Editing a nanobody against an HxlR-type helix-turn-helix protein

The starting design was a 124-residue nanobody that sat on its target almost entirely through its third complementarity-determining loop, CDR3. The target was an HTH hxlR-type domain-containing protein from Actinomycetota, possibly represented by just one domain. Nothing was tested in the laboratory: every structure and every effect on binding was computed.

Target sequence: MACSIARTMDVIGEPWSPLILRNVYVGINRFDQIQQQLGISRKVLAERLRWLVESEVLERREYAANRHEYALTERGRELVGVLMVMVSWGDKWLAGDAGPPVLYRHHTCGEITHVTLTCSGCGTPMSADDIDVLPGPGSQQPPHTAATPGRR

Starting nanobody: QVQLQESGGGLVQAGDSLRLSCAASGRTSSIVYMGWFRQAPGKEREFVAGIRWSDGSTHYADFVKGRFTISRDNVKNTVYLQMNSLKPEDTAVYYCAAQDIDLDITDLDLYDYWGQGTQVTVSS

Predicted structure:
């Protein structure tokens, strides 16, 4: 499917995969640690980790002779931004009376924080109401299939 | 619920051969890899050799240098380590191990089932 959301979901859309990435990000990054934290079966965890390594989101590295741990690649570290947006949405709509289960502090400014979405062109905030969807250079739709121009 | 029992260790002279055996019992149908690890006094446990249970393919640590051969007998649920041209530095407790996942045959932390170990001592 020529859709970046669909392609991203092929990488992280299996159950447990975003939580495995979150665990590795926070330092829960050895097979037994991840298994214990998530309560995932050993076979499922092995399958997910193999896929995340094949997808170049994780790398597996030796930390001692014949012992391995997982780390985020540069590609995988960029997915942390996606996870942080998921956290912002989940904290707002799903956390309930108990509030957010985890807090994040921006190291630079010291504030308890969340991510916001801004335009790469002008730096101002973005919302769903302020986006036009256009065909891009990677589109494989034939020219006779009319693209809907931006609505005014 | 896999039980492993090693046998065949002992005291030998440098240059000698020795064959270790590891009998598996219990839920042996769950085994994906079996392997041998060793631990010399004061050193970390290290991978020696492993075998994929389904097809018999093998993997060896670099220090083996063709001296050791791992093999299996599926009827007896037994794995063997034939050790030839033994050197004093091969002196260690040798452990049989098994794991039920297909991720890394050499990774010590993935092996859940261990024997009690058998001593191999190689004198000069």
């Amino acid at each position: 499917m020529a859709c970046s959301i669909a392609r991203t979901m092929d990488v992280i859309g299996e159950p447990w995969s975003p939580l495995i990435l979150r665990n590795v990000y926070v330092g829960i990054n050895r097979f037994d640690q991840i298994q214990q934290q998530l309560g995932i079966s050993r076979k499922v965890l092995a399958e997910r980790l193999r896929w995340l390594v094949e997808s170049e989101v994780l790398e597996r590295r030796e930390y001692a002779a014949n012992r391995h741990e997982y780390a985020l690649t540069e590609r995988g570290r960029e997915l942390v931004g996606v996870l942080m947006v998921m956290v912002s949405w989940g904290d707002k709509w799903l956390a309930g009376d108990a509030g957010p289960p985890v807090l994040y502090r921006h190291h630079t400014c010291g504030e308890i924080t969340h991510v916001t979405l801004t335009c790469s062109g002008c730096g101002t905030p973005m919302s769903a109401d302020d986006i036009d969807v256009l065909p891009g250079p990677g589109s494989q739709q034939p020219p006779h299939t009319a693209a809907t121009p931006g609505r005014r | 619920q896999v039980q492993l029992q090693e046998s065949g260790g002992g005291l030998v002279q440098a240059g000698d051969s020795l064959r270790l055996s590891c009998a598996a019992s219990g839920r042996t149908s769950s085994i994906v890899y079996m392997g041998w690890f060793r631990q010399a006094p004061g050193k970390e446990r290290e991978f020696v050799a492993g075998i994929r249970w389904s097809d018999g393919s093998t993997h060896y640590a670099d220090f083996v240098k063709g001296r050791f051969t791992i093999s299996r007998d599926n009827v007896k649920n037994t794995v063997y380590l034939q050790m030839n041209s033994l050197k004093p530095e091969d002196t260690a407790v040798y452990y049989c191990a098994a794991q039920d996942i297909d991720l890394d045959i050499t990774d010590l932390d993935l092996y859940d089932y261990w024997g009690q170990g058998t001593q191999v001592t190689v004198s000069s």

Residues are numbered sequentially along each chain, with no antibody numbering scheme. The binder's CDR3 was rich in aspartate and faced several target arginines. Asp100 and Asp112 formed salt bridges with the target's helical Arg42, Asp104 and Asp107 with Arg60 on a strand, and Asp109 with Arg67, also on a strand. The binder's Ile101, Leu103 and Leu110 packed against the target's Phe31, while Leu108 and the framework residue Phe47 made backbone hydrogen bonds with Asn66 in a target loop. This design was the first running best, and all the edits below lay in CDR3.

Carrying p.Thr106Leu/p.Asp107Tyr in the first trial, the binder was predicted to be greatly impaired in binding relative to the running best. Thr106 had only grazed the target's Asn66 and His68, whereas Asp107 had a salt bridge to Arg60 and both packed against and hydrogen-bonded to His68. The variant could not be placed reliably, so its contacts were unknown. Two small polar residues had become larger and greasier together, and neither could be blamed alone.

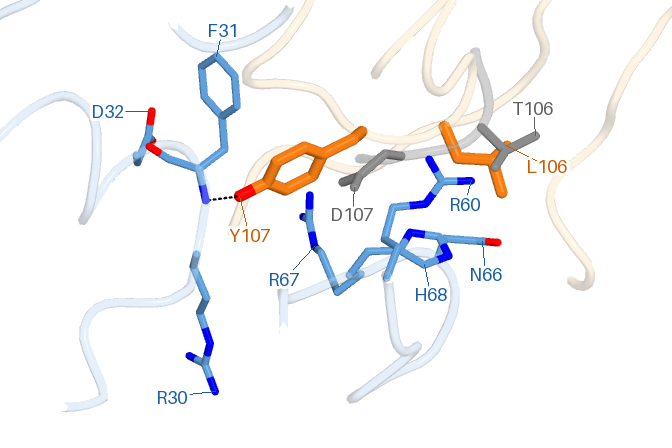
The p.Thr106Leu/p.Asp107Tyr edits near the target's Arg60, Asn66 and His68, with old side chains in gray, new ones in orange and target residues in blue. Each close-up shows one of several predicted models, with close polar atoms joined by dashes; the text counts only contacts that most of the models share.

Scoring p.Asp100Gln in the second trial suggested poorer binding to the target. The salt bridge to the target's Arg42 disappeared, and the neutral glutamine found no lasting partner. The binder's Asp109 gained a backbone hydrogen bond with Arg42, but Leu110 lost one, and Asp109 let go of the target's Tyr63. The negative charge at position 100 probably helped this arrangement of the loop.

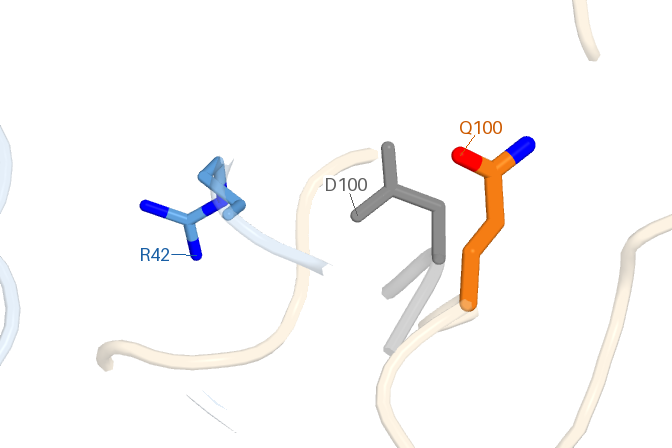
The p.Asp100Gln edit beside the target's Arg42.

In the third trial, our model suggested that p.Asp100Tyr/p.Ile101Phe hindered recognition of the target. Tyr100 made no steady contact in place of the Arg42 bridge. Phe101 kept the isoleucine's packing on the target's Arg42, Lys43 and Ala46 but lost Phe31. Elsewhere the binder gained contacts, including a salt bridge from Asp102 to the target's Arg50, while Asp107 lost its hold on Arg60 and His68. The two aromatic rings seemed to have shifted the loop without a net benefit.

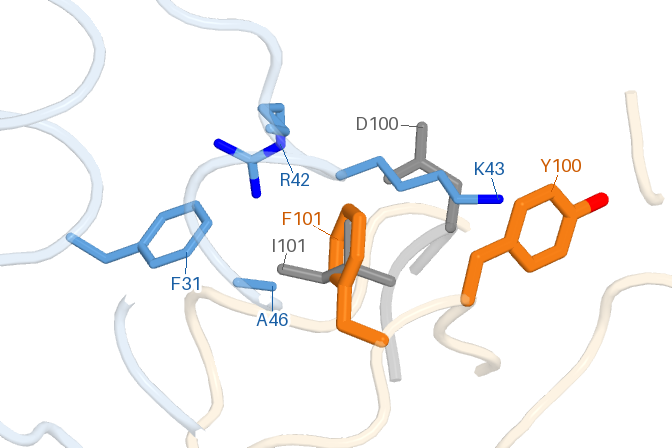
The p.Asp100Tyr/p.Ile101Phe edits with the target's Phe31, Arg42, Lys43 and Ala46.

In the fourth trial, the binder was altered by p.Asp100Pro/p.Asp112Asn. Its predicted grip on the target was thereby loosened a great deal. Both aspartates had paired with the target's Arg42, and without them no dependable pose emerged. Losing both charges was one possible cause, and proline's restriction of the backbone was another.

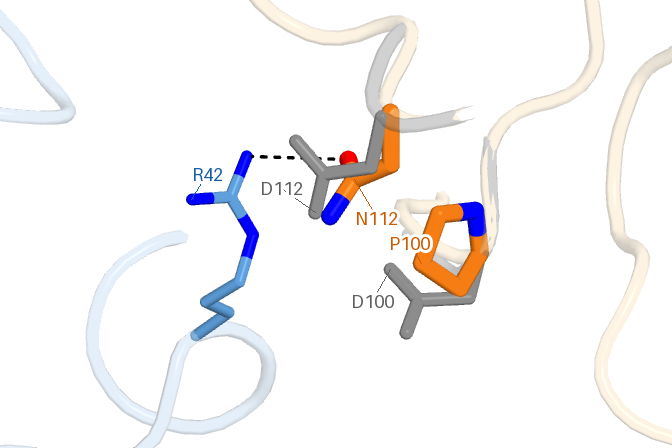
The p.Asp100Pro/p.Asp112Asn edits around the target's Arg42.

With p.Thr106Pro/p.Asp107Pro, the binder of the fifth trial was expected to bind far less well than the running best. Its position on the target was uncertain. Proline could reproduce neither Asp107's salt bridge to the target's Arg60 nor its side-chain hydrogen bonding, and two prolines in a row may also have forced the loop out of shape.

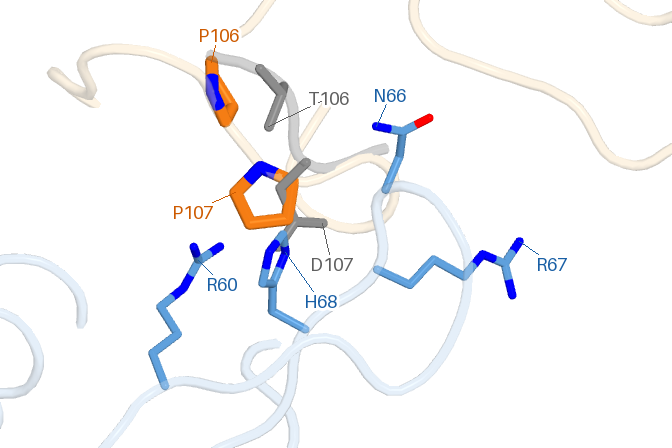
The p.Thr106Pro/p.Asp107Pro variant laid onto the earlier design's pose, near the target's Arg60, Asn66, Arg67 and His68.

Scoring p.Asp100Tyr/p.Asp109Glu in the sixth trial pointed to weaker binding. Tyr100 again had no stable partner. Glu109 retained the hydrogen bond to the target's Tyr63 and the packing on Arg67, and added a backbone hydrogen bond with Arg42, but it did not form the aspartate's salt bridge to Arg67. Keeping a charge while lengthening the side chain had not kept the ion pair, although the cost could not be divided between the edits.

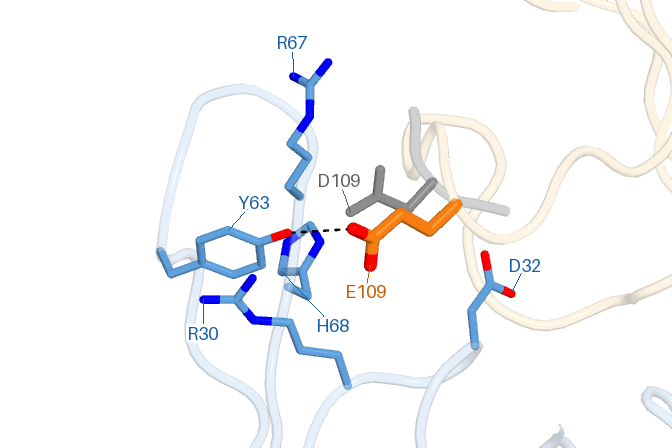
The p.Asp109Glu edit with the target's Asp32, Tyr63, Arg67 and His68.

Our model suggested that p.Asp109Trp, in the seventh trial, severely hindered recognition of the target. Asp109 had engaged the target's Tyr63 and Arg67, and the tryptophan variant gave no trustworthy pose. This single edit implied that a bulky, uncharged ring was a poor substitute for a small acid beside Arg67.

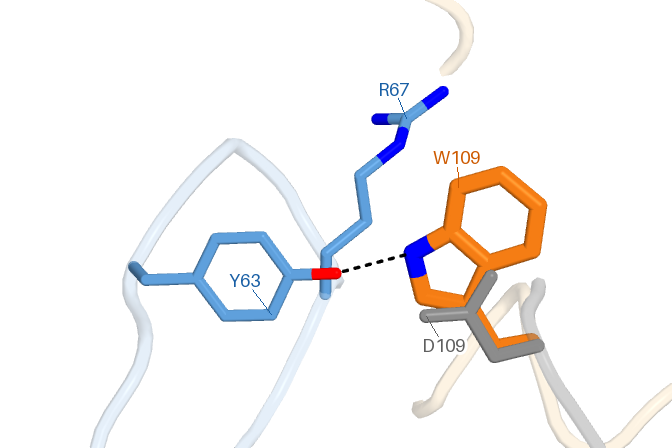
The p.Asp109Trp edit near the target's Tyr63 and Arg67.

The eighth trial altered the binder by p.Leu103Gln, which loosened its modelled grip. Leucine had packed on the target's Phe31 and Ala46, whereas glutamine merely brushed Ala46, Arg50 and Tyr70. The binder also lost the Asp100 bridge to Arg42 and the Asp109 bond to Tyr63, though Asp109 gained a backbone bond with Arg42. Position 103 appeared to need a hydrophobic surface that the polar amide could not supply.

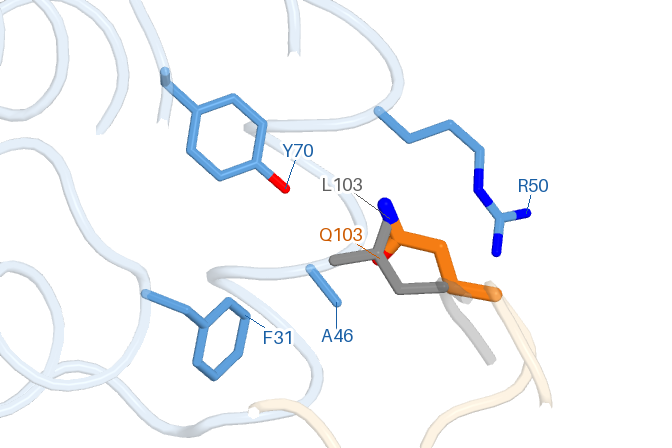
The p.Leu103Gln edit among the target's Phe31, Ala46, Arg50 and Tyr70.

Carrying p.Asp112Gln in the ninth trial, the binder was improved in predicted binding relative to the running best. Glutamine still packed on the target's Arg42, but a hydrogen bond replaced the salt bridge. That exchange did not by itself explain the gain, though the longer side chain may have met the arginine more comfortably. The edit was carried forward in the new running best.

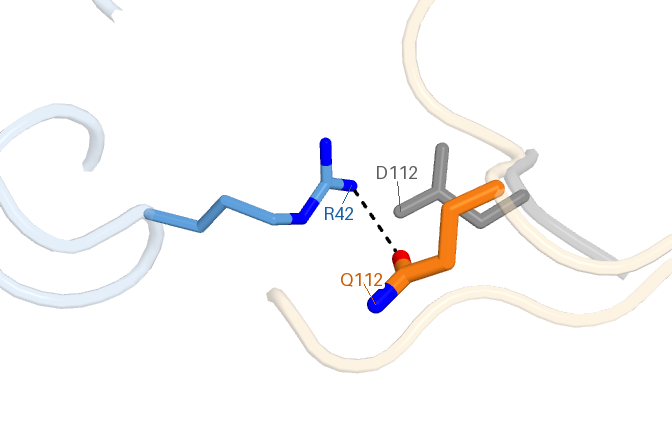
The p.Asp112Gln edit beside the target's Arg42.

Scoring p.Ile101Gln in the tenth trial suggested much poorer binding. Glutamine packed on the same target residues as isoleucine had, Phe31, Arg42 and Ala46, so the contacts alone did not account for the drop. Plausibly, a polar amide paid a price for shedding water in a spot suited to branched hydrocarbon.

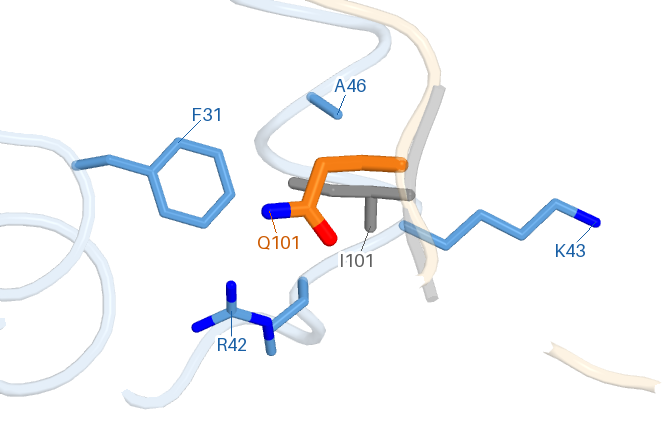
The p.Ile101Gln edit with the target's Phe31, Arg42, Lys43 and Ala46.

In the eleventh trial, our model suggested that p.Leu103Trp/p.Asp107Tyr enhanced recognition of the target. Leu103 had packed on the target's Phe31, Ala46 and Arg50. Tryptophan gave up Phe31, kept the other two and reached Leu49, Arg60 and Tyr70, spanning helix and strands. Tyr107 exchanged the aspartate's Arg60 salt bridge and His68 hydrogen bond for packing on both residues and a hydrogen bond to the target's Tyr70. Aromatic rings can lie well against arginine and histidine, which may explain the fit.

The rest of the loop adjusted. Thr106 and Asp109 gained backbone hydrogen bonds with the target's Asn66 and Arg42, respectively. Ile101 left Phe31, Asp104 stopped packing on Arg60 but kept its salt bridge, and Asp109 lost Tyr63 and came near the like charge of the target's Asp32. Both edits joined Gln112 in the running best. Because Tyr107 had fared badly alongside Leu106 in the first trial, its value evidently depended on its neighbours.

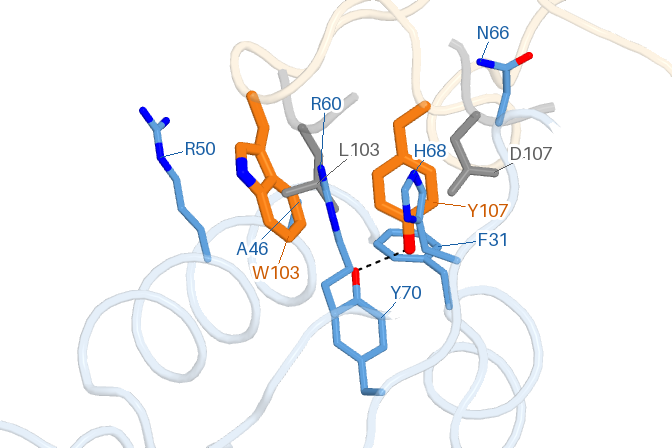
The p.Leu103Trp/p.Asp107Tyr edits with the target's Ala46, Arg50, Arg60, His68 and Tyr70.

In the twelfth trial, the binder was altered by p.Ile101Val/p.Tyr111Phe, and its computed grip became far looser. Ile101 had packed on the target's Arg42 and Ala46, while Tyr111 had scarcely met Arg42. No convincing pose remained to show whether the missing carbon at 101 or the missing hydroxyl at 111 mattered more.

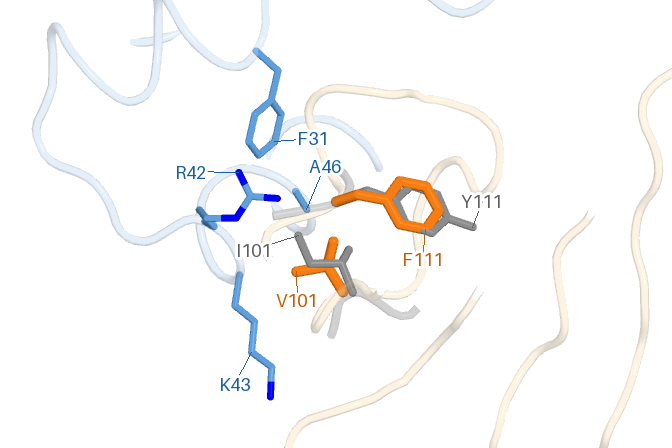
The p.Ile101Val/p.Tyr111Phe edits near the target's Phe31, Arg42, Lys43 and Ala46.

Bearing p.Asp104Glu/p.Tyr111Arg in the thirteenth trial, the binder was predicted to bind much more weakly than the running best. It could not be positioned with confidence. The longer glutamate may have disturbed Asp104's bridge to the target's Arg60, or the new arginine may have repelled the target's Arg42. Tyr111 might also have supported the loop itself, since both variants lacking it fared badly, but it was never changed alone.

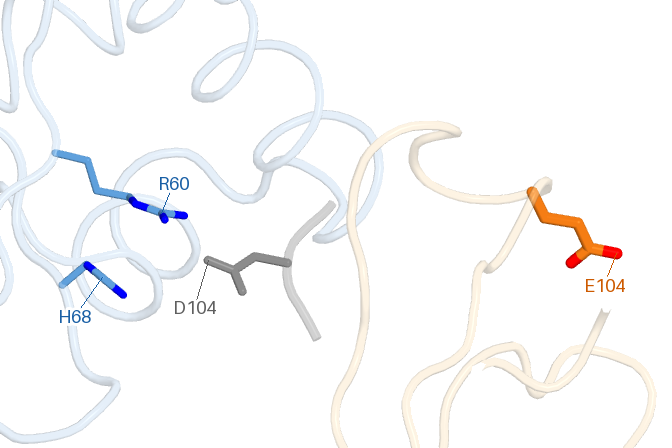
The p.Asp104Glu edit, with the variant laid onto the earlier design's pose, beside the target's Arg60 and His68.

Scoring p.Tyr107Phe in the fourteenth trial indicated far poorer binding. The ring still packed on the target's Arg60 and His68, but without its hydroxyl it lost the hydrogen bond to Tyr70. The binder's Asp109 moved away from Asp32 and traded its backbone bond with Arg42 for a bond to the backbone of His68. As only the hydroxyl had been removed, its link to Tyr70 was probably an important anchor.

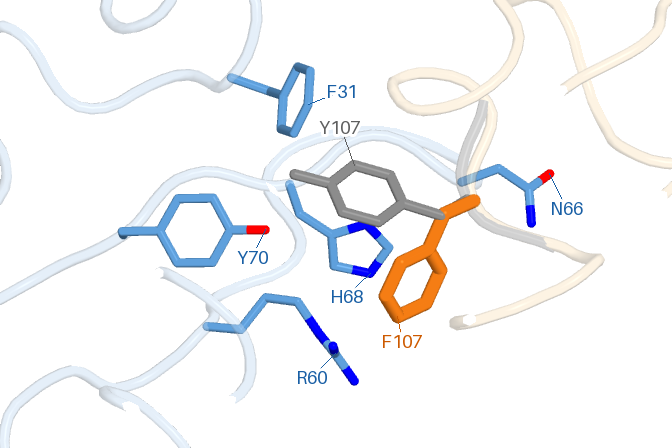
The p.Tyr107Phe edit with the target's Arg60, His68 and Tyr70.

In the fifteenth trial, our model suggested that p.Gln112Glu had little effect on recognition of the target. Both side chains packed on the target's Arg42, with no salt bridge from the glutamate, and the binder's Leu110 lost its backbone bond with that arginine. Length therefore seemed to count for more than charge at position 112. The running best kept glutamine.

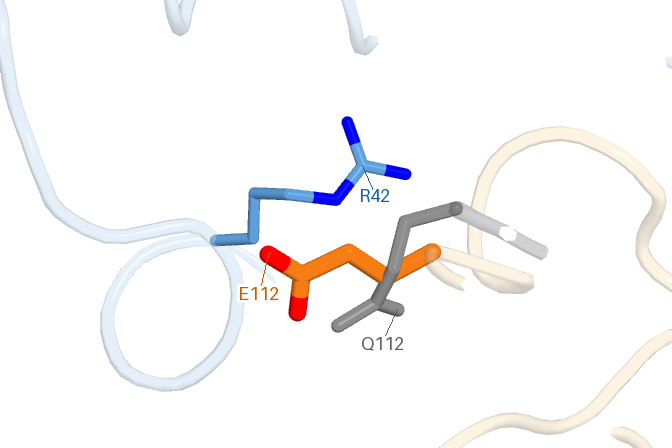
The p.Gln112Glu edit beside the target's Arg42.

The best design overall came from the eleventh trial and carried p.Leu103Trp/p.Asp107Tyr/p.Asp112Gln. It was predicted to bind far better than the start, with a confidently modelled interface.

Final nanobody: QVQLQESGGGLVQAGDSLRLSCAASGRTSSIVYMGWFRQAPGKEREFVAGIRWSDGSTHYADFVKGRFTISRDNVKNTVYLQMNSLKPEDTAVYYCAAQDIDWDITYLDLYQYWGQGTQVTVSS

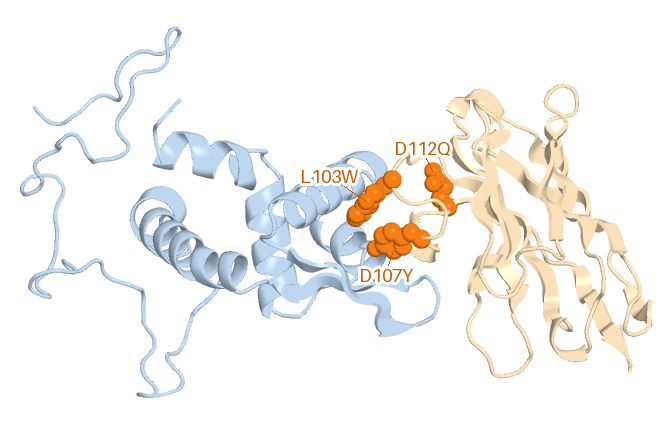
The whole final complex, with the target in pale blue, the binder in pale orange and the side chains that differ from the start as orange spheres.

For this target, the predictions favored an aromatic core in CDR3: tryptophan at 103 across the target's Ala46, Leu49, Arg50, Arg60 and Tyr70, together with tyrosine at 107, its ring on Arg60 and His68 and its hydroxyl bonded to Tyr70. Around that core they favored isoleucine at 101, short acids at 104 and 109 for the target's Arg60 and Arg67, and glutamine or glutamate at 112 against Arg42. Leu110 covered the target's Phe31, and backbone hydrogen bonds tied the binder to Arg42, Arg50 and Asn66. Asp100 and Tyr111 seemed worth keeping, although neither made a firm target contact in the final design. The predictions disfavored glutamine at 101 or 103, tryptophan at 109, loss of the hydroxyl at 107, and the proline-containing pairs tried in the loop.